# Fitting a helical minibinder to an addiction module antidote protein

The site on this addiction module antidote protein from Sphingomonadales posed a problem of mixed chemistry. Phenylalanine, methionine and valine side chains lay among arginines and carboxylates, spread over helices and loops, so a binder had to cover nonpolar surface without stranding the charges beside it. All structures and binding effects described here were predicted by computation, and none was measured.

Target sequence: MPAQTHSAGAPGVPPGRFAETVRAMARPQDIRALSLIGLHTVMAMRLCALFERAARDPVPDLAQRYRSVEAAVGVHDLVRTIVTTWPEAFMVNRPCCLVMSPDEATLAELVRSTCLGDRARFDATIAGFVRSDRHDRLFDATVRAVALLQACPA

Starting binder: SLEEIVEFFSRMGSDEVFDAIEEFLENFPSDDDPEEYEKLRKALARVVLRVLFRDENGEPFRR

The two are predicted to dock like this:
Amino acid sequence: MPAQTHSAGAPGVPPGRFAETVRAMARPQDIRALSLIGLHTVMAMRLCALFERAARDPVPDLAQRYRSVEAAVGVHDLVRTIVTTWPEAFMVNRPCCLVMSPDEATLAELVRSTCLGDRARFDATIAGFVRSDRHDRLFDATVRAVALLQACPA
Amino acid sequence: SLEEIVEFFSRMGSDEVFDAIEEFLENFPSDDDPEEYEKLRKALARVVLRVLFRDENGEPFRR
Repeated sequence: MPAQTHSAGAPGVPPGRFAETVRAMARPQDIRALSLIGLHTVMAMRLCALFERAARDPVPDLAQRYRSVEAAVGVHDLVRTIVTTWPEAFMVNRPCCLVMSPDEATLAELVRSTCLGDRARFDATIAGFVRSDRHDRLFDATVRAVALLQACPA
Repeated sequence: SLEEIVEFFSRMGSDEVFDAIEEFLENFPSDDDPEEYEKLRKALARVVLRVLFRDENGEPFRR
């Protein structure tokens, strides 16, 4: 078998597909491009991480932001569900950061697919990352949080 | 398991982890199980980002 070589267009060795995947995931994504629902959800991850470090309850702050205690509880439940379903620590940026981490961008896409009612796209977004036996739990929490955010006055 | 593979590469130094993962994936029988290959490739790309990526404060992201 020929030895592997690495260059653009080299015969017998595919281009750096893994490098392309890493590069795509590393590409900065602007939080300001998100829908309001997506923004609320990504910001909830950031704020909950901040409040956890301060040993404080995030739910009152979320409730003020959403003008709904029920939405705050539902979104907080989604945050906790992500913590228990993610295969690794969720990479969260500081609340003031204009760019999203790869995990935050993944979450935004989960929220977007949920808003579209597209379960297949939801599953595809996290296939090979979140265990398949955890997809139902994560989807159910996301649906509840999105529905509550859609119903709230904010 | 996927978790064991991720943990194995997560212990590597930043200067070697990318190449090690690339070699592992090149030897993976992707034609036999393309869905598993896709899961591995994405999960291991996240390992690379976690080892090399830094937040806006210059701190590495860590588990």

The binder had 63 residues, arranged as three helices and a C-terminal loop. Its second and third helices lay against target Phe18, Val22 and Met25, while its first touched target Gly128 and Arg131. Each mutant was made from, and compared with, the best design so far, which I call the parent sequence. Edits always refer to the binder.

## 1. L44F/R50L/E56N

As a variant of the parent sequence, L44F/R50L/E56N was predicted to be a far weaker binder, and it yielded no reliable pose. All three sites lay in helix 3. Leu44 had rested on target Phe18, Arg50 had formed salt bridges with target Glu88 and Asp103, and Glu56 had paired with target Arg94. Losing those charges while enlarging a packed side chain could have been costly, but the effects were inseparable.

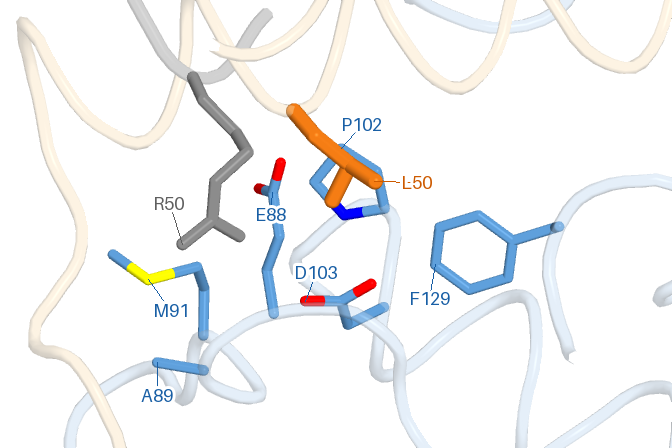
R50L near target Glu88, Met91 and Asp103, with the old side chain in gray, the new one in orange and target residues in blue. Only one of the repeated predictions is pictured each time, with dashes for its possible hydrogen bonds; the text goes by what most predictions agree on, which may be fewer bonds.

## 2. E59R/R62G

In terms of predicted binding, E59R/R62G made the binder superior to the parent sequence. Neither loop residue had held a steady contact before. The pose shifted: Arg59 lay against target Arg53, despite their like charges, and made a backbone hydrogen bond with target Val92, while Gly62 grazed target Val83 and Ala89. Binder Phe61 gained packing on target Met45, Cys48 and Ala49. I suspect that reseating this ring mattered, though neither edit could be credited alone. Both were carried forward.

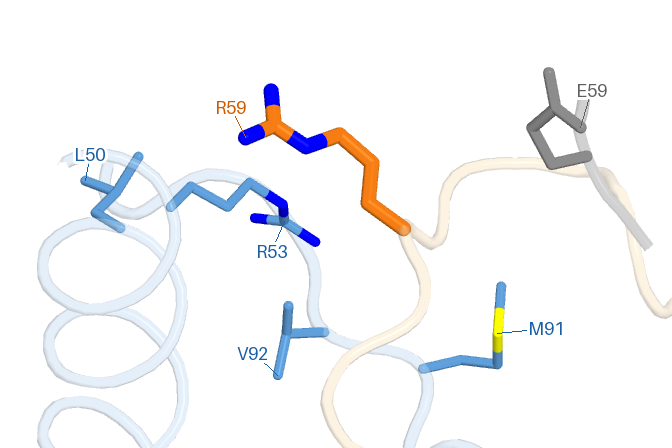
E59R near target Arg53 and Val92, with the old binder laid onto the new pose.

## 3. R41Q

Bearing R41Q, the binder was expected to bind with about unchanged strength. In helix 3, Arg41 had sat close to the like charge of target Arg17 and hydrogen-bonded to target Thr21. Glutamine kept that bond, shed the charge and reached target Phe18. Relieving the repulsion apparently brought little on its own, and the parent sequence stayed.

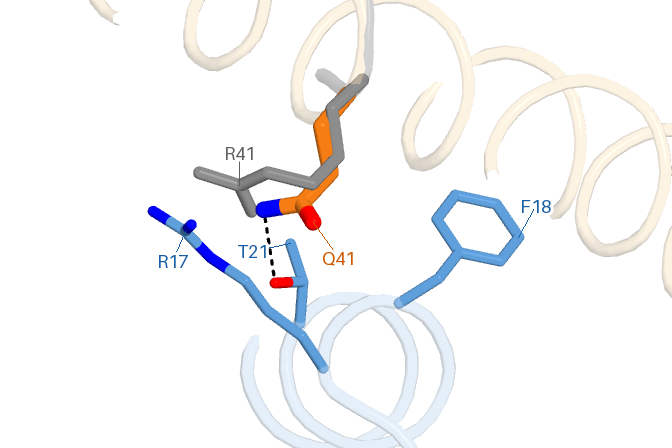
R41Q beside target Arg17, Phe18 and Thr21.

## 4. R41K/R50K/P60R

My reading of the prediction was that R41K/R50K/P60R left binding much as it was. Lys41 lost the hydrogen bond to target Thr21 and only skimmed the surface. Lys50 kept the salt bridge to target Glu88 but not the one to Asp103. In the loop, Arg60 touched target Ala89, where proline had met Met91 and Arg53. Those lost contacts seemed dispensable in this combination, which was not kept.

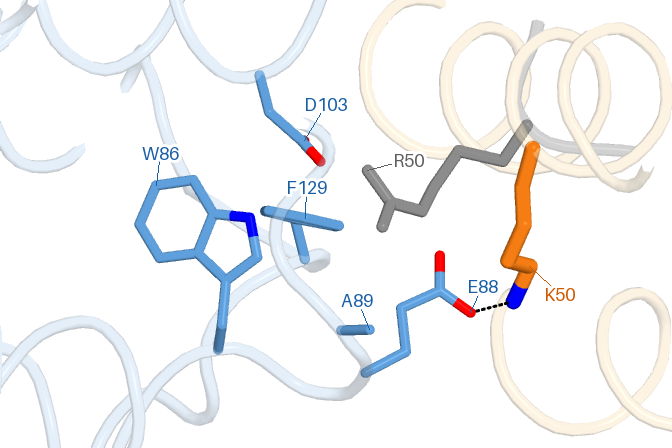
R50K with target Glu88, Asp103 and Phe129.

## 5. R41L

R41L was predicted to be a stronger binder than the parent sequence. Leucine gave up the hydrogen bond to target Thr21 and packed on target Arg17 and Phe18, while binder Tyr37 also settled against Arg17. Glutamine had removed the charge and reached Phe18 without benefit, so the gain probably came from a well-fitting nonpolar side chain between the aromatic ring and the arginine's aliphatic stem. Leu41 was carried forward.

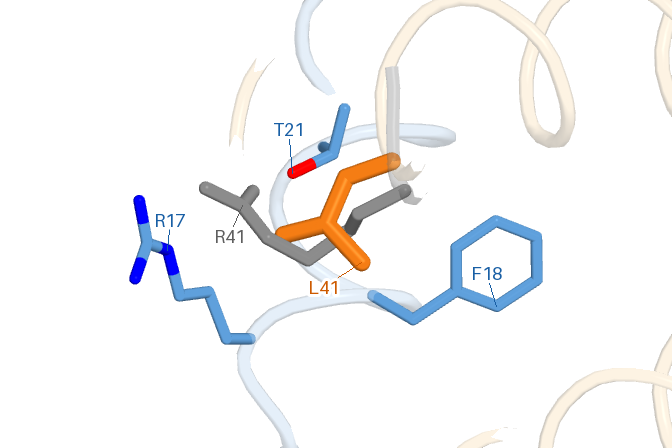
R41L beside target Arg17, Phe18 and Thr21.

## 6. E22M/L44M/P60L

E22M/L44M/P60L presumably made the binder inferior to the parent sequence, going by its predicted binding. Met22 in helix 2 packed on target Phe18, which glutamate had only brushed, and Met44 kept leucine's contact with that ring. Leu60 added target Ala89 to the existing contact with Met91. Elsewhere, binder Glu3 lost a hydrogen bond to target Ser132, and binder Arg46 left target Met25. The contacts offered no clear culprit, and the mutant was dropped.

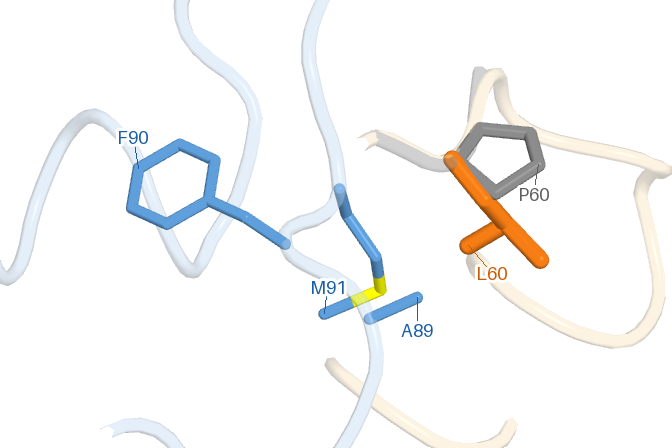
P60L near target Ala89, Phe90 and Met91.

## 7. V6S

Bearing V6S alone, the binder was predicted to bind far less strongly. Val6 in helix 1 had packed on target Gly128, whereas serine hydrogen-bonded to target Glu88, in a different loop. Binder Leu2 lost target Ala127, and binder Glu3 lost its bonds to target Ser132. Glycine leaves backbone exposed for a nonpolar side chain to cover, and valine probably held helix 1 in place that way. Val6 stayed.

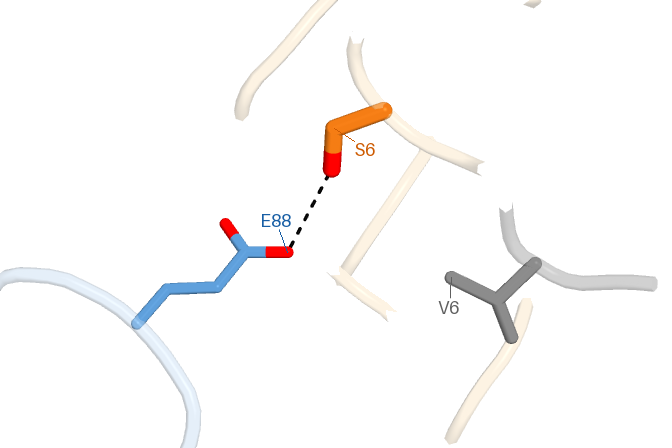
V6S and target Glu88, with the old binder laid onto the new pose.

## 8. I21M/L41E

From the prediction, I judged that I21M/L41E weakened binding. Met21 in helix 2 touched target Phe18, as isoleucine had. Glu41 kept leucine's packing partners and added a salt bridge with target Arg17 and a hydrogen bond to Thr21. That looked attractive, but stripping water from a carboxylate beside a phenyl ring can cost more than such bonds repay. Met21 may also have contributed, and neither edit was kept.

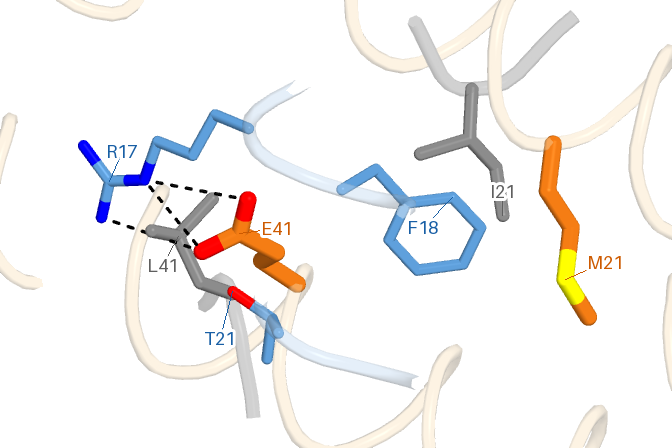
L41E and I21M around target Arg17, Phe18 and Thr21.

## 9. E3I/L41D/R50D

E3I/L41D/R50D was computed to be a far weaker binder than the parent sequence, with no dependable pose to inspect. Ile3 lacked the carboxylate with which Glu3 could bond to target Ser132. Asp41 put a short, charged side chain where leucine had packed on target Phe18, and Asp50 replaced the partner of target Glu88 with a like charge. Any of these could have hurt, and all were discarded.

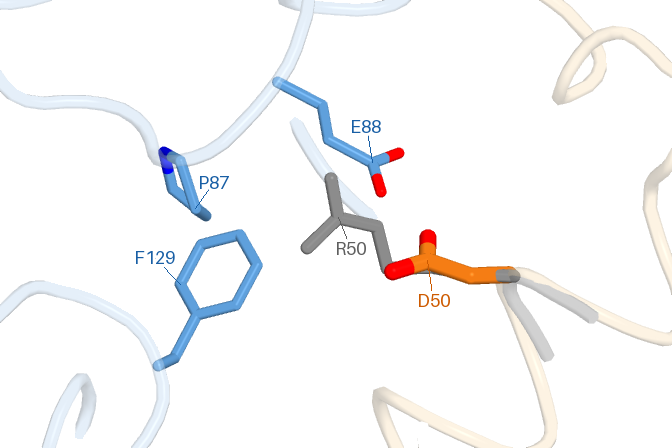
R50D near target Pro87, Glu88 and Phe129, with the mutant laid onto the earlier design's pose.

## 10. R50S/R59K

In terms of modelled binding, R50S/R59K left the binder far inferior to the parent sequence. Arg50 had packed on target Phe129 and paired with target Glu88, but serine scarcely reached Glu88. Lys59 preserved the backbone hydrogen bond to target Val92. Since lysine had been tolerated at position 50, the loss of a long, basic side chain there was my first suspect, although it was not tested alone. The parent sequence stood.

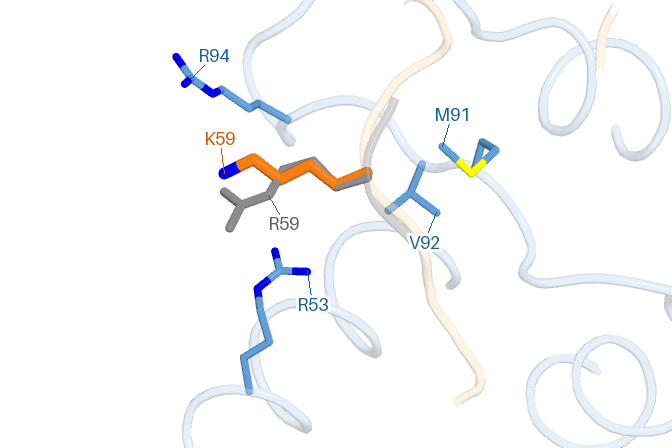
R59K near target Arg53, Val92 and Arg94.

## 11. L49A/N57F

Bearing L49A/N57F, the binder was expected to bind less strongly. In helix 3, Leu49 had spanned target Met25, Ala26 and Pro102, whereas alanine reached only Met25. Phe57 extended asparagine's contact with target Pro102 to Pro28, Val99 and Ser101. New packing at the edge may have failed to repay a gap nearer the center, and the pair was set aside.

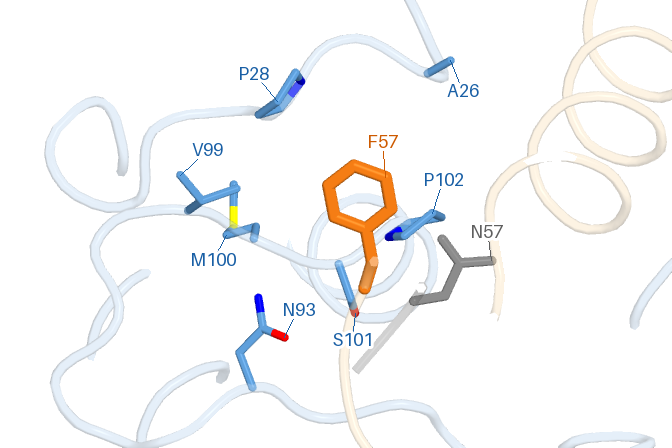
N57F among target Pro28, Val99, Ser101 and Pro102.

## 12. L25I/L41E

I took the prediction to mean that L25I/L41E weakened binding. Ile25 in helix 2 still touched target Phe18, and Glu41 again bonded to target Arg17 and Thr21. Glutamate had now fared poorly with different companion edits, which strengthened the inference that leucine suited this spot better. The β-branching of isoleucine, less favorable in a helix, remained another possible cause. Neither edit was retained.

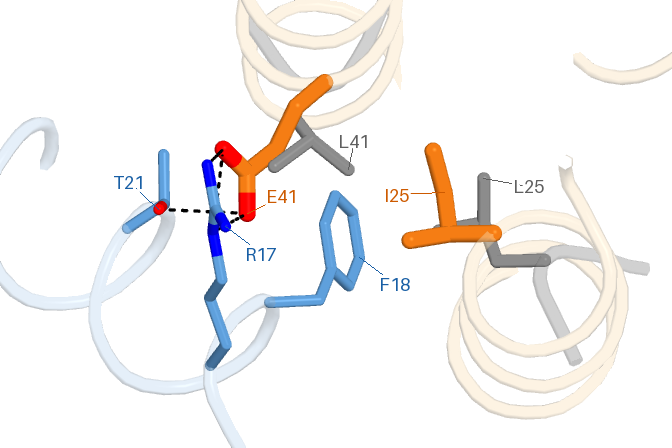
L41E and L25I around target Arg17, Phe18 and Thr21.

## 13. F18V/L41V/A45Y

As a variant of the parent sequence, F18V/L41V/A45Y was predicted to be a much weaker binder, and no credible pose emerged. Binder Phe18 in helix 2 had covered target Phe18, Ala19 and Val22, with Leu41 on the same target ring. Ala45 had sat tight against target Thr21 and Val22. Shrinking the first two while forcing in a tyrosine plausibly spoiled the fit, and the mutant was rejected.

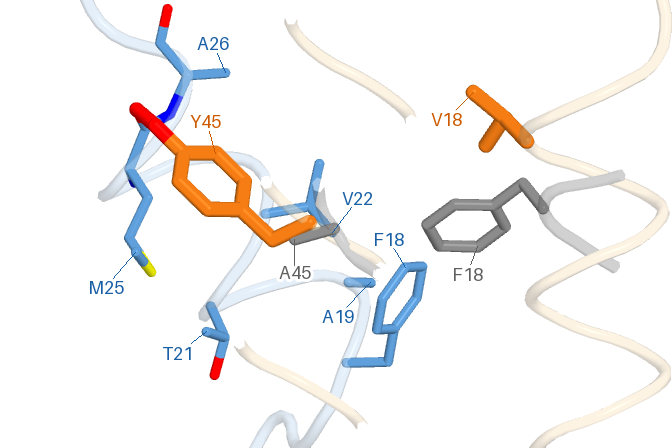
A45Y and F18V beside target Phe18, Thr21, Val22 and Met25.

## 14. E22D/L41F

For predicted binding, E22D/L41F made the binder greatly inferior to the parent sequence. Asp22 touched target Phe18 and hydrogen-bonded to target His6, while Phe41 added target Thr21 to leucine's partners. However, binder Tyr37 lost target Arg17 and binder Lys42 lost target Met25. The ring may have been too bulky, or aspartate may have unsettled helix 2, but the contacts did not explain so large a drop. Both edits were abandoned.

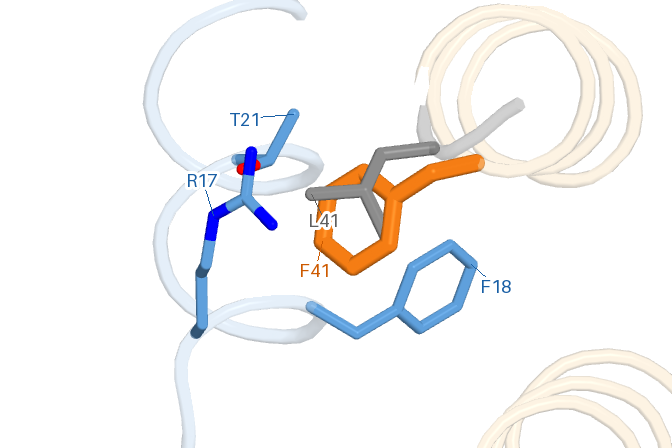
L41F against target Arg17, Phe18 and Thr21.

## 15. E22Q/K42R/L52R

Bearing E22Q/K42R/L52R, the binder was predicted to bind more strongly. Gln22 brushed target Phe18 and Ala19, as glutamate had, and Arg42 inherited lysine's contact with target Met25. Arg52 in helix 3 grazed target Val22, where leucine had made no steady contact. Elsewhere, binder Phe53 gained target Met91 and binder Arg46 traded target Phe129 for Thr125. These modest rearrangements did not identify a cause. All three edits were carried forward.

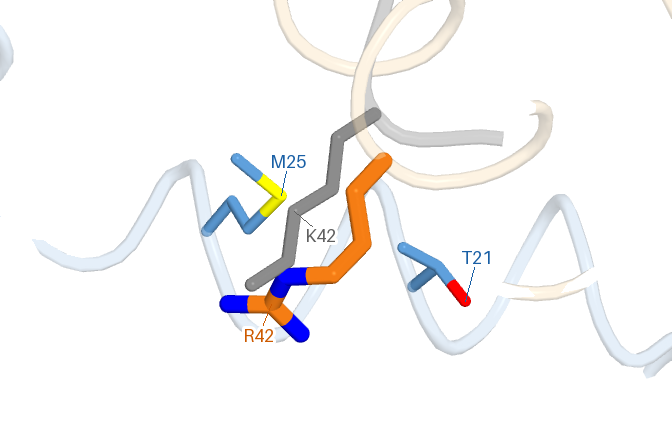
K42R beside target Thr21 and Met25.

## 16. G58L

The prediction suggested to me that G58L weakened binding. In the binder's loop, Gly58 had only just reached target Met91, while leucine packed on Met91, Asn93 and Ser101. Binder Arg46, however, lost target Met25 and Thr125. Glycine can adopt backbone angles that leucine resists, so the extra packing may have come at the price of a strained turn. Gly58 stayed.

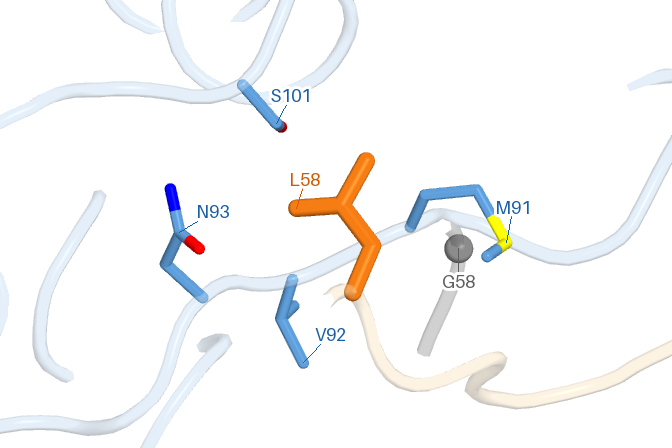
G58L near target Met91, Asn93 and Ser101.

## 17. F18Y/R42K/A45D

F18Y/R42K/A45D was modelled as a far weaker binder than the parent sequence, without a trustworthy pose. Lys42 merely restored an earlier residue beside target Met25. Tyr18 brought a hydroxyl to the nonpolar patch around target Phe18, and Asp45 put a charge where alanine had fitted against target Thr21, Val22 and Met25. Burying that charge seemed the likeliest problem, though it was not isolated. Nothing was kept.

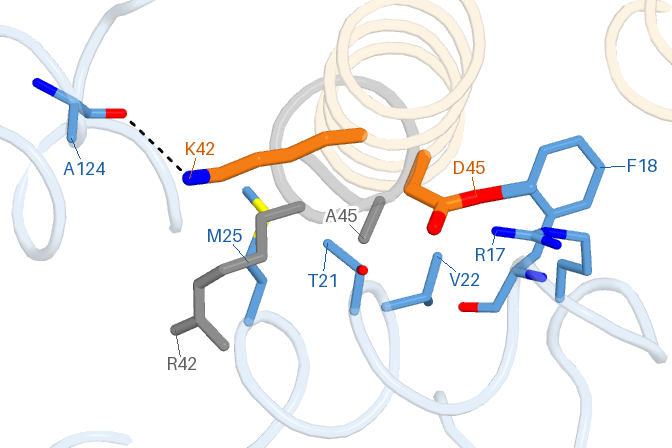
A45D and R42K near target Thr21, Val22 and Met25.

## 18. E4D/I21A

In predicted binding, E4D/I21A put the binder roughly on par with the parent sequence. Position 4 in helix 1 had no steady target contact with either acid. Ala21 still touched target Phe18, and binder Gln22 now packed on that ring too. The bulk of isoleucine seemed unnecessary, perhaps because its neighbors covered the ring adequately. The parent sequence was unchanged.

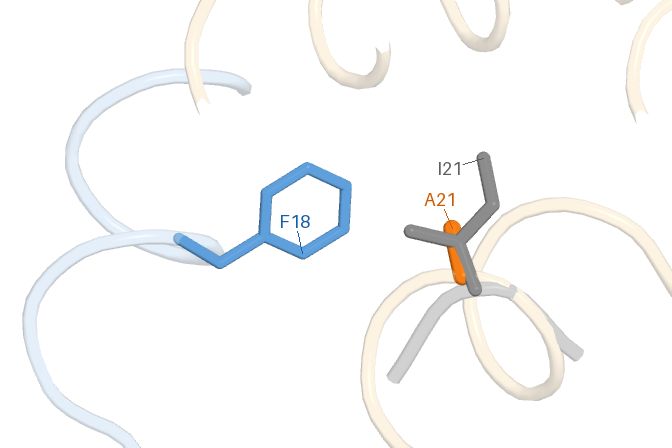
I21A beside target Phe18.

## 19. R46L/P60T

Bearing R46L/P60T, the binder was expected to bind about as strongly as before. Arg46 in helix 3 had packed on target Met25 and hydrogen-bonded to the backbone of target Ala124 and Thr125, whereas leucine rested on target Phe129. Thr60 kept target Met91 and added Ala89. Binder Arg54 lost its salt bridge to target Glu88, while binder Arg50 gained one to target Asp103. The exchanges apparently balanced, and the edits were not adopted.

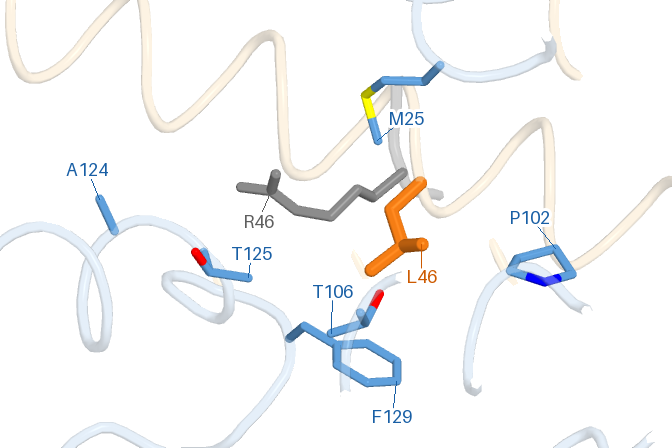
R46L among target Met25, Ala124, Thr125 and Phe129.

## The resulting design and what this target asked of it

The best design was mutant 15, which carried E22Q/R41L/K42R/L52R/E59R/R62G relative to the start. It was predicted to bind far better than the starting binder, with a confidently modelled interface.

Final binder: SLEEIVEFFSRMGSDEVFDAIQEFLENFPSDDDPEEYEKLLRALARVVLRVRFRDENGRPFGR

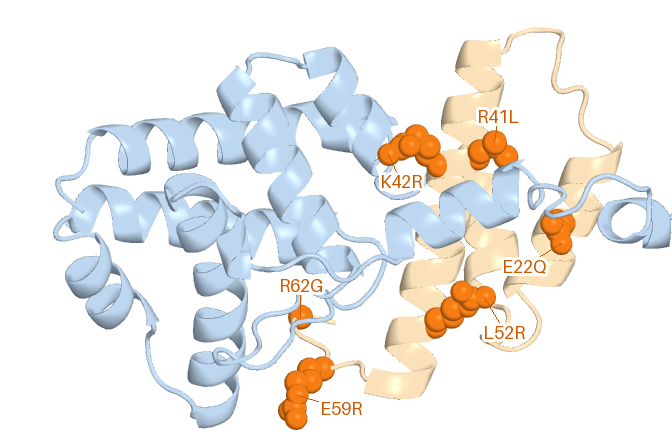
The whole final complex, with the target in pale blue, the binder in pale orange and the side chains that differ from the start as orange spheres.

The predictions favored a close nonpolar fit around target Phe18, Val22 and Met25, supplied by binder Phe18, Leu25, Leu41, Leu44, Ala45, Val48 and Leu49. The clearest case was position 41, where leucine beat arginine and glutamine did not. Mutants with an acid, valine or phenylalanine there all fared worse, as did those that enlarged Ala45 or trimmed Leu49, although each carried other edits.

On the flanks, the predictions favored nonpolar Val6 over target Gly128 and a flexible Gly58 entering the binder's loop. They also favored the loop bearing Arg59 and Gly62, which bonded backbone to backbone with target Phe90 and Val92 and seated binder Phe61 against target Met45, Cys48 and Ala49. A long, basic residue appeared preferable at position 50, near target Glu88 and Phe129, although binder Arg54 held the salt bridge to Glu88 in the final model. Binder positions 4, 21, 46 and 60 accepted at least some changes.

The changes to avoid, on these predictions, were serine at position 6, bulk at position 58 and, less certainly, acids in the nonpolar patch or facing target Glu88. An added salt bridge or extra packing did not by itself make a better predicted binder.